# Side-chain substitutions in a minibinder against a hemerythrin-like protein

The target was a hemerythrin-like domain-containing protein from Cyclobacterium. The site was a largely helical surface of basic, aromatic and aliphatic side chains, bordered by loop residues from near both ends of the chain.

Target sequence: MGKPLRRHPAFVPVSRDHHFGLLLVWKVRQGREKSIVPERLLNYVKYFFSNHMEPHISLEESVIFTYMAKNDLLRKEVESQHRNIQKAYKELSKFKEDELLTKLDEFCHMVEAHIRFEERKLFQYMQVELLNKELEELEGKVAAVHKPVTEDWEDKFWVK

The starting minibinder had 87 residues and three helices: SLLDSVSPKALEEMGELVSDRANIEIDYFLEKKPGATDEEIKAEVKKYTNEVVNQFRGKKPGKEDDLTKALMEKFTKYFVKEILASL

This is the structural model for those sequences.
Amino acid sequence: MGKPLRRHPAFVPVSRDHHFGLLLVWKVRQGREKSIVPERLLNYVKYFFSNHMEPHISLEESVIFTYMAKNDLLRKEVESQHRNIQKAYKELSKFKEDELLTKLDEFCHMVEAHIRFEERKLFQYMQVELLNKELEELEGKVAAVHKPVTEDWEDKFWVK
Amino acid sequence: SLLDSVSPKALEEMGELVSDRANIEIDYFLEKKPGATDEEIKAEVKKYTNEVVNQFRGKKPGKEDDLTKALMEKFTKYFVKEILASL
Repeated sequence: MGKPLRRHPAFVPVSRDHHFGLLLVWKVRQGREKSIVPERLLNYVKYFFSNHMEPHISLEESVIFTYMAKNDLLRKEVESQHRNIQKAYKELSKFKEDELLTKLDEFCHMVEAHIRFEERKLFQYMQVELLNKELEELEGKVAAVHKPVTEDWEDKFWVK
Repeated sequence: SLLDSVSPKALEEMGELVSDRANIEIDYFLEKKPGATDEEIKAEVKKYTNEVVNQFRGKKPGKEDDLTKALMEKFTKYFVKEILASL
């Protein structure tokens, strides 16, 4: 710990979302370790993606990333990661049993790497590059549209 | 002990998520209350640590089992120490 990485309040709501994204990755990995039927893992991933991950991606691209130039290399990279995650998500339902477990593992690695990229590189970059006035404006825009992750999921397979 | 039922890898992953959450929330708390006392900081660390552990365990406040309580105690003790030392 002890790192000096401060999170500007503008990014705090989406960093809270990222906590739940990393928790998703952990839960799926626990399900794999416990030999839970892969369909149960996929059902949770579908729930989380539809209710939380897609709205999170949309907020980032329509609000946060608009503060970066369209040709910014980090912006291009993170948008590419979003497309790859969305594509990988859509492909998951094509697989069953052991193949589905492999694809879920790949999906989890993509999500985890993407979250770490945003937290450790992209948001740090934006906090340095944006003016304080721009960060304050962004904070207001994010607060106006952001909805916190809430979870209403009955099948707690990661606990067993 | 109860903690022996949790793999070392799972404990490490839990600790990383608690650390990430606590760093975000404690920085935000101190921005809002720069004069916060050590006791206030400890209470905030405990609050967010317990929330994350409950998320891992699928438990609600007041419904924790013994393993969940042991995890809460382990991570709260560790992160209170680390955060206060970093200030």

Every structure and binding effect described here was predicted by computation rather than measured. Each trial made one substitution in the parent, meaning the best design up to that point.

## 1. F56N

Phe56, on binder helix 2, lay against target Leu23 and Trp26 and shared a backbone hydrogen bond with target Trp158. With F56N, the binder was predicted to bind far less readily. No reliable pose emerged, probably because a small polar amide could not cover this hydrophobic patch as the ring had.

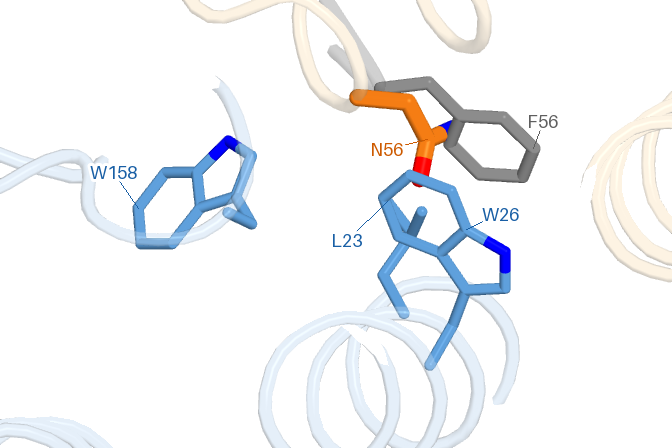
F56N beside target Leu23, Trp26 and Trp158, with the old side chain gray, the new one orange and target residues blue. Each close-up shows one of several predicted models, with close polar atoms joined by dashes; the text follows the consensus of the predictions, so the two can differ.

## 2. Q55R

The binder's neighboring Gln55 hydrogen-bonded to target His19 and touched target Phe20 and Leu23. Given Q55R, predicted binding dropped. Arginine kept the packing and gained a backbone hydrogen bond with target Trp158, but lost the bond to His19, while binder Phe56 left Leu23. The amide seemed the better partner for the histidine.

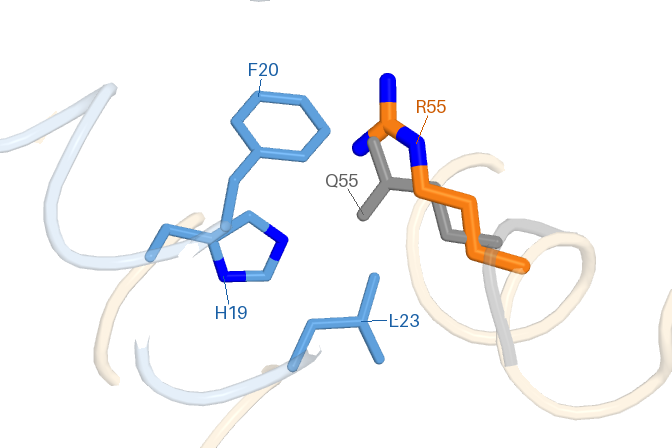
Q55R with target His19, Phe20 and Leu23.

## 3. E25Q

On binder helix 1, Glu25 rested against target Arg16 in a salt bridge. Once E25Q was in the sequence, computed affinity was much lower. The binder could no longer be placed with confidence. Since glutamine is nearly the same shape as glutamate, the missing charge was the likely cause.

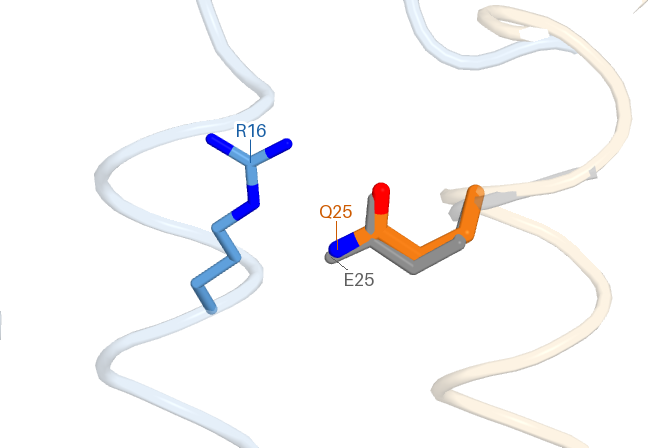
The E25Q variant laid onto the parent's pose, with target Arg16.

## 4. A10T

Ala10, early in binder helix 1, had no persistent contact with the target. As a result of A10T, predicted affinity increased, and the variant became the parent. Threonine made no steady contact either. Elsewhere, binder Lys9 formed a salt bridge with target Glu33, binder Ile24 reached target Arg16, and binder Phe79 left target Met1. The helix may have settled differently, but no direct contact explained the gain.

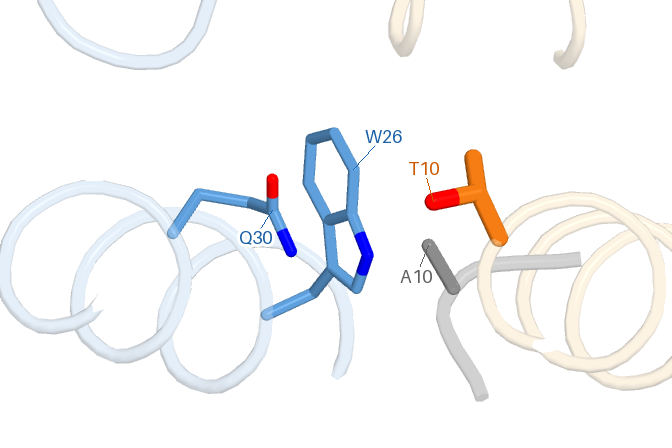
A10T with target Trp26 and Gln30.

## 5. Y28D

Further along binder helix 1, Tyr28 covered target Pro9 and Val12. The predicted effect of Y28D was much stronger binding, and it was carried forward. Aspartate still touched Val12 and added a salt bridge to target Arg16, already the partner of binder Glu25. Binder Met14 and Leu17 reached target Trp26, and binder Asp20 replaced Gln55 in hydrogen-bonding to target His19. A second carboxylate beside the arginine was probably worth more than the ring's packing.

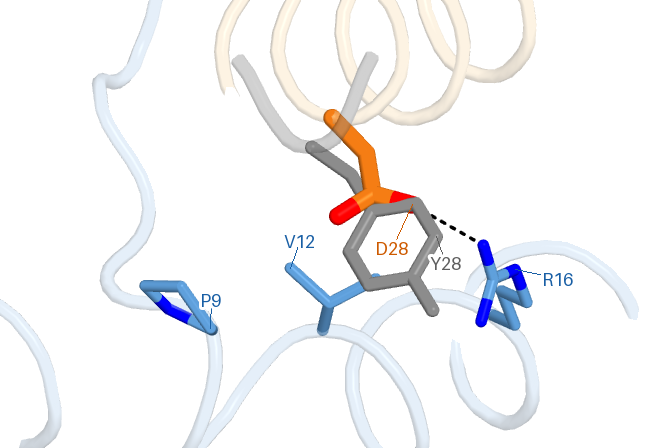
Y28D with target Pro9, Val12 and Arg16.

## 6. E31Y

Glu31, late in binder helix 1, only grazed target Pro9. The E31Y variant's computed affinity was about the same, so the parent was kept. The ring lay against target Leu5 and Pro9 and the Gln55 hydrogen bond returned, but binder Met14 and Asp20 lost their recently gained contacts. These changes may have cancelled.

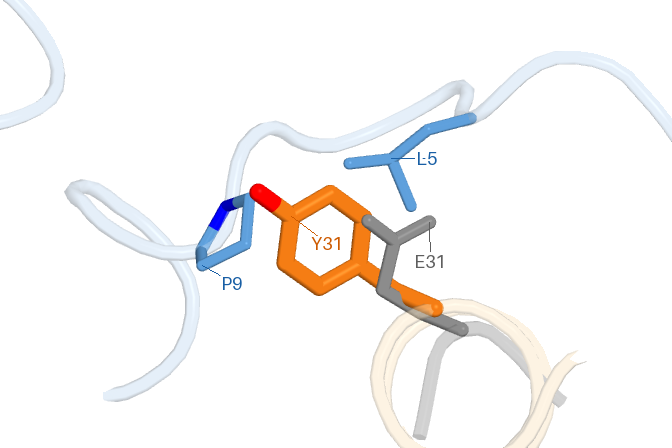
E31Y with target Leu5 and Pro9.

## 7. V52Y

Val52, on binder helix 2, sat against target His19. Carrying V52Y, the binder was expected to bind less readily. Tyrosine touched target His19 and Leu23 and hydrogen-bonded to the His19 backbone, but binder Leu17, Asp20 and Ile24 each lost a contact. The larger ring may have wedged helix 1 away from the target.

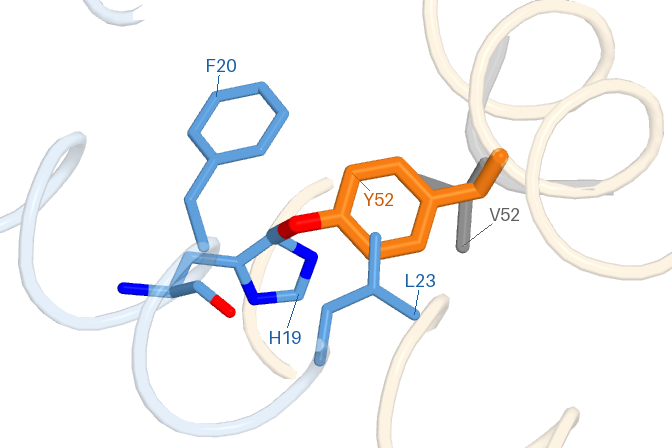
V52Y with target His19, Phe20 and Leu23.

## 8. D27Y

Asp27, on binder helix 1, brushed target Arg6 and Arg7. Modelled binding fell with D27Y. Tyrosine leaned on Arg6, while binder Met14 and Asp20 lost contacts. Even a loosely placed negative charge probably suited this basic loop better than a neutral ring.

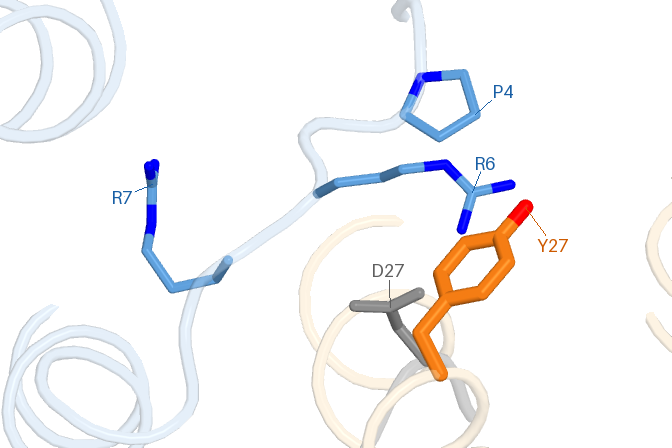
D27Y with target Pro4, Arg6 and Arg7.

## 9. D20F

Asp20, midway along binder helix 1, hydrogen-bonded to target His19. With D20F in place, predicted affinity was higher, and this became the parent. The ring nestled among target His18, His19, Leu22 and Glu119. Binder Gln55 resumed its hydrogen bond to His19, although binder Met14 and Leu17 left target Trp26. The gain plausibly came from burying more surface while the histidine kept a polar partner.

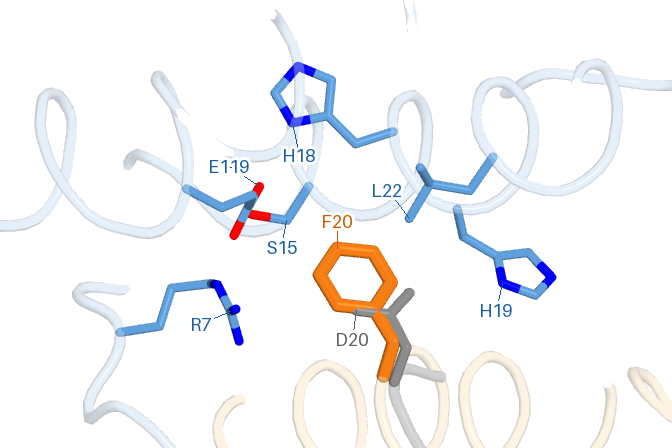
D20F with target His18, His19, Leu22 and Glu119.

## 10. I24Y

One turn along binder helix 1, Ile24 touched target Ser15. As a result of I24Y, computed affinity decreased sharply. Tyrosine reached target Arg7, Val12, Ser15 and Arg16, but binder Glu25 stopped packing against Arg16, and binder Val52 and Gln55 each lost a contact. The ring was probably too bulky here, making its own contacts at its neighbors' expense.

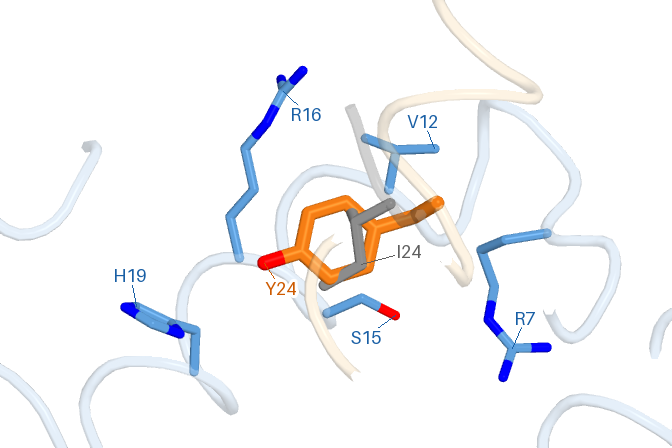
I24Y with target Arg7, Val12, Ser15 and Arg16.

## 11. R21T

Arg21, on binder helix 1, lay against target His19. The predicted effect of R21T was weaker binding. Threonine kept that contact and added a hydrogen bond, but binder Val52 left His19 and binder Gln55 lost its backbone hydrogen bond with target Trp158. The shorter side chain may have shifted the fit to the disadvantage of helix 2.

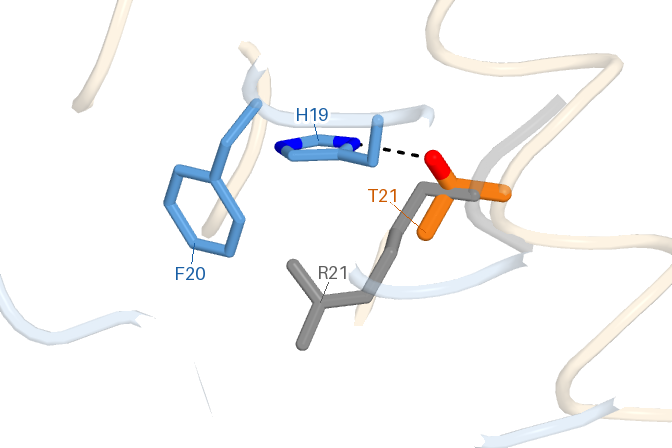
R21T with target His19 and Phe20.

## 12. G15K

Gly15, on binder helix 1, made no lasting target contact. The G15K variant's predicted affinity was essentially maintained, and the parent stayed. Lysine found no partner either, presumably because it faced solvent.

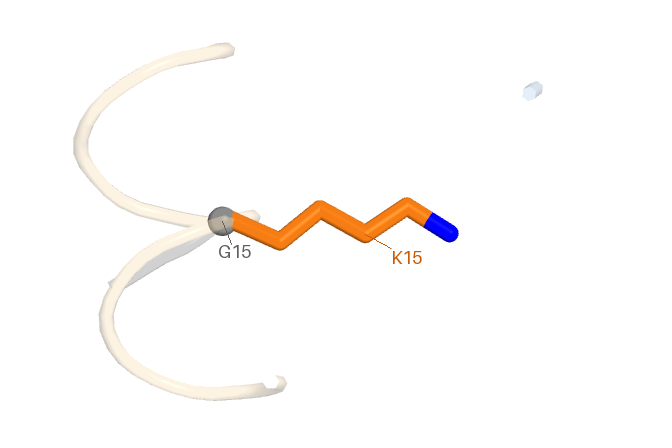
G15K, with no target residue near enough to draw.

## 13. E16D

The next binder residue, Glu16, also lacked a steady contact. With E16D, the binder was predicted to bind much as before, and the substitution was left behind. Aspartate likewise stayed free of the target, so the length of this acid appeared to matter little.

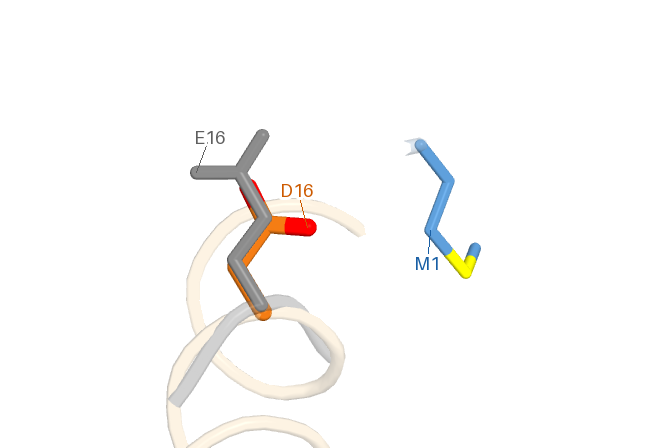
E16D with target Met1.

## 14. D4S

Asp4 lay in the binder's N-terminal loop without engaging the target. Given D4S, computed binding stayed roughly level, and the parent was retained. Serine was equally uninvolved, as one would expect so far from the interface.

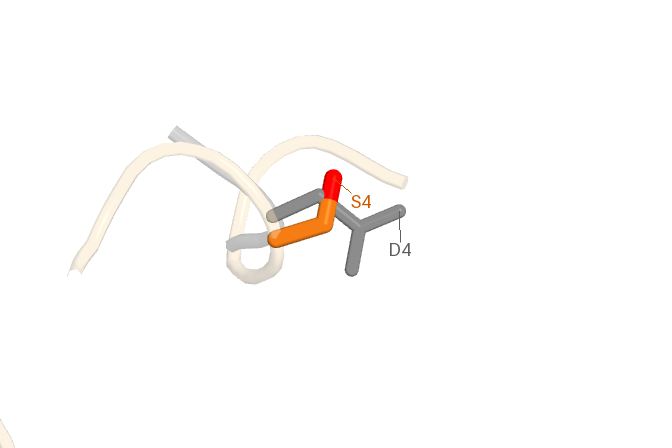
D4S, with no target residue within drawing range.

## 15. R57W

Arg57, on binder helix 2, made only glancing contact with target Val159. Once R57W was introduced, predicted affinity was lower. Tryptophan touched Val159 just as lightly, so the contacts did not explain the loss.

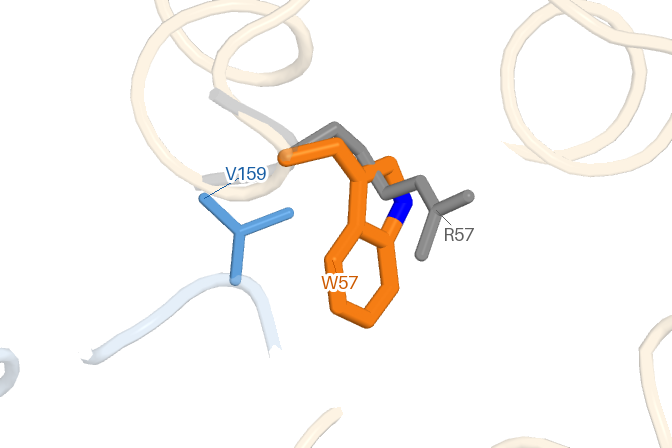
R57W with target Val159.

## 16. I24E

This trial returned to binder Ile24, which rested on target Ser15. Following I24E, modelled affinity decreased greatly. No dependable pose was found. Partly burying a carboxylate is costly, and together with the tyrosine result this suggested a need for a moderately sized nonpolar side chain.

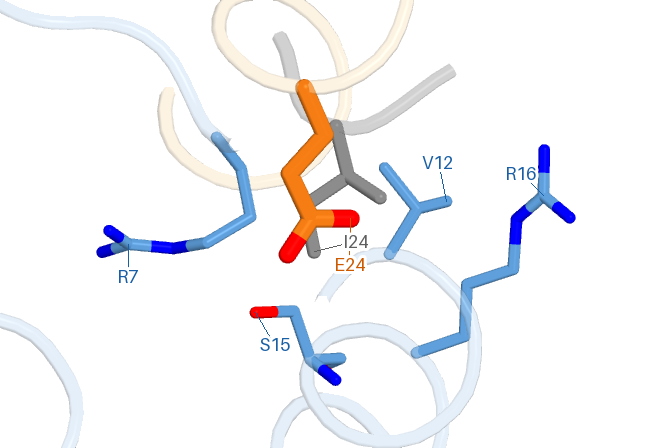
I24E with target Arg7, Val12, Ser15 and Arg16.

## 17. S86I

Ser86, at the end of binder helix 3, touched target Pro4. S86I was predicted to make binding neither appreciably stronger nor weaker, and was not kept. Isoleucine met the same proline, and its extra bulk apparently added little at this edge.

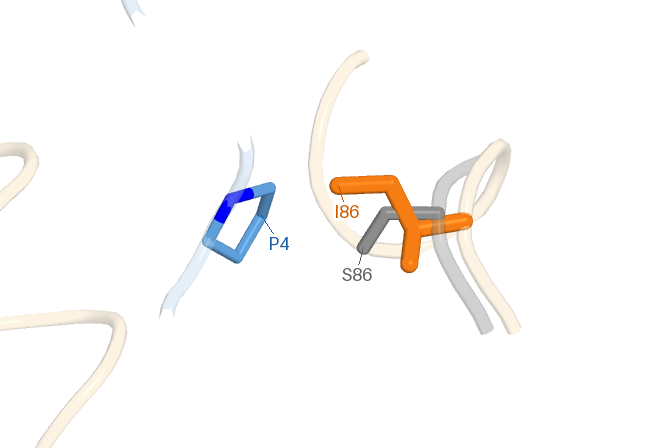
S86I with target Pro4.

## 18. F20S

Binder Phe20, introduced in trial 9, contacted target His18, His19, Leu22 and Glu119. The F20S variant's predicted affinity decreased steeply. Serine held none of those contacts, and binder Leu17 lost its contact with His19. Both small polar residues at this position ranked below phenylalanine, which pointed to the ring's packing as its advantage.

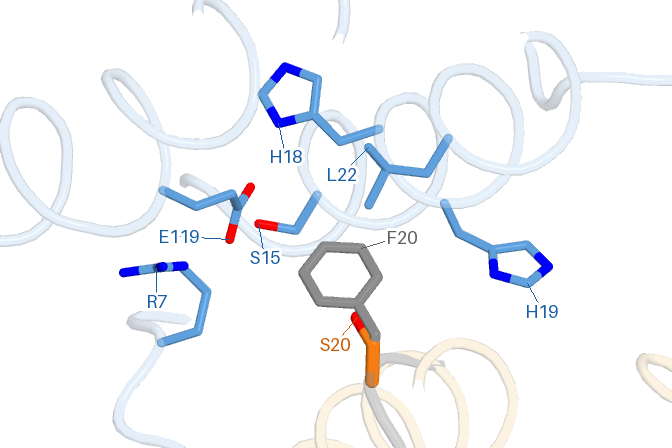
F20S with target His18, His19, Leu22 and Glu119.

## The best design and what the predictions favored

The best design combined A10T, Y28D and D20F: SLLDSVSPKTLEEMGELVSFRANIEIDDFLEKKPGATDEEIKAEVKKYTNEVVNQFRGKKPGKEDDLTKALMEKFTKYFVKEILASL

Its predicted binding ranked far above that of the starting design, and its interface was modelled with confidence.

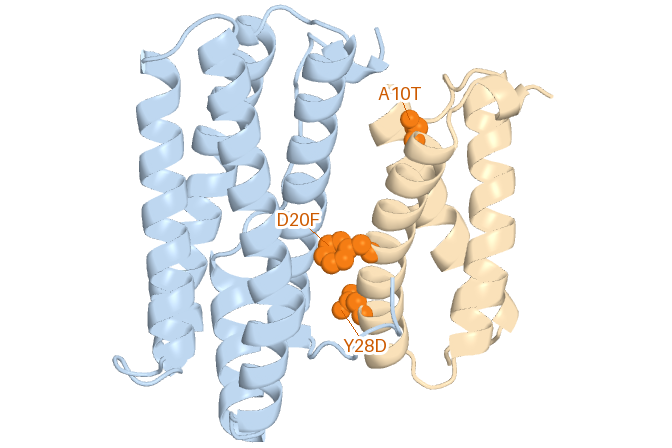
The final complex, with the target pale blue, the binder pale orange and side chains that differ from the start as orange spheres.

The predictions favored a binder whose first helix presented acids to the target's arginines: Glu25 and Asp28 to target Arg16, and Asp27 to target Arg7. The same helix did best with an aromatic ring at position 20 against target His18, His19 and Leu22, a long side chain such as arginine at 21, and a compact hydrophobe at 24. Threonine was preferred to alanine at 10, for unclear reasons. On binder helix 2, the favored residues were Val52 and Gln55 beside target His19, and Phe56 over target Leu23 and Trp26.

The changes to avoid, by these predictions, were removing the charge at binder positions 25 or 27, placing small polar residues at 20 or 56, crowding 24 or 52 with tyrosine, and putting glutamate at 24, arginine at 55 or tryptophan at 57. The substitutions tried at 4, 15, 16, 31 and 86 made little difference, and extra contacts from a larger side chain did not by themselves mean stronger predicted binding.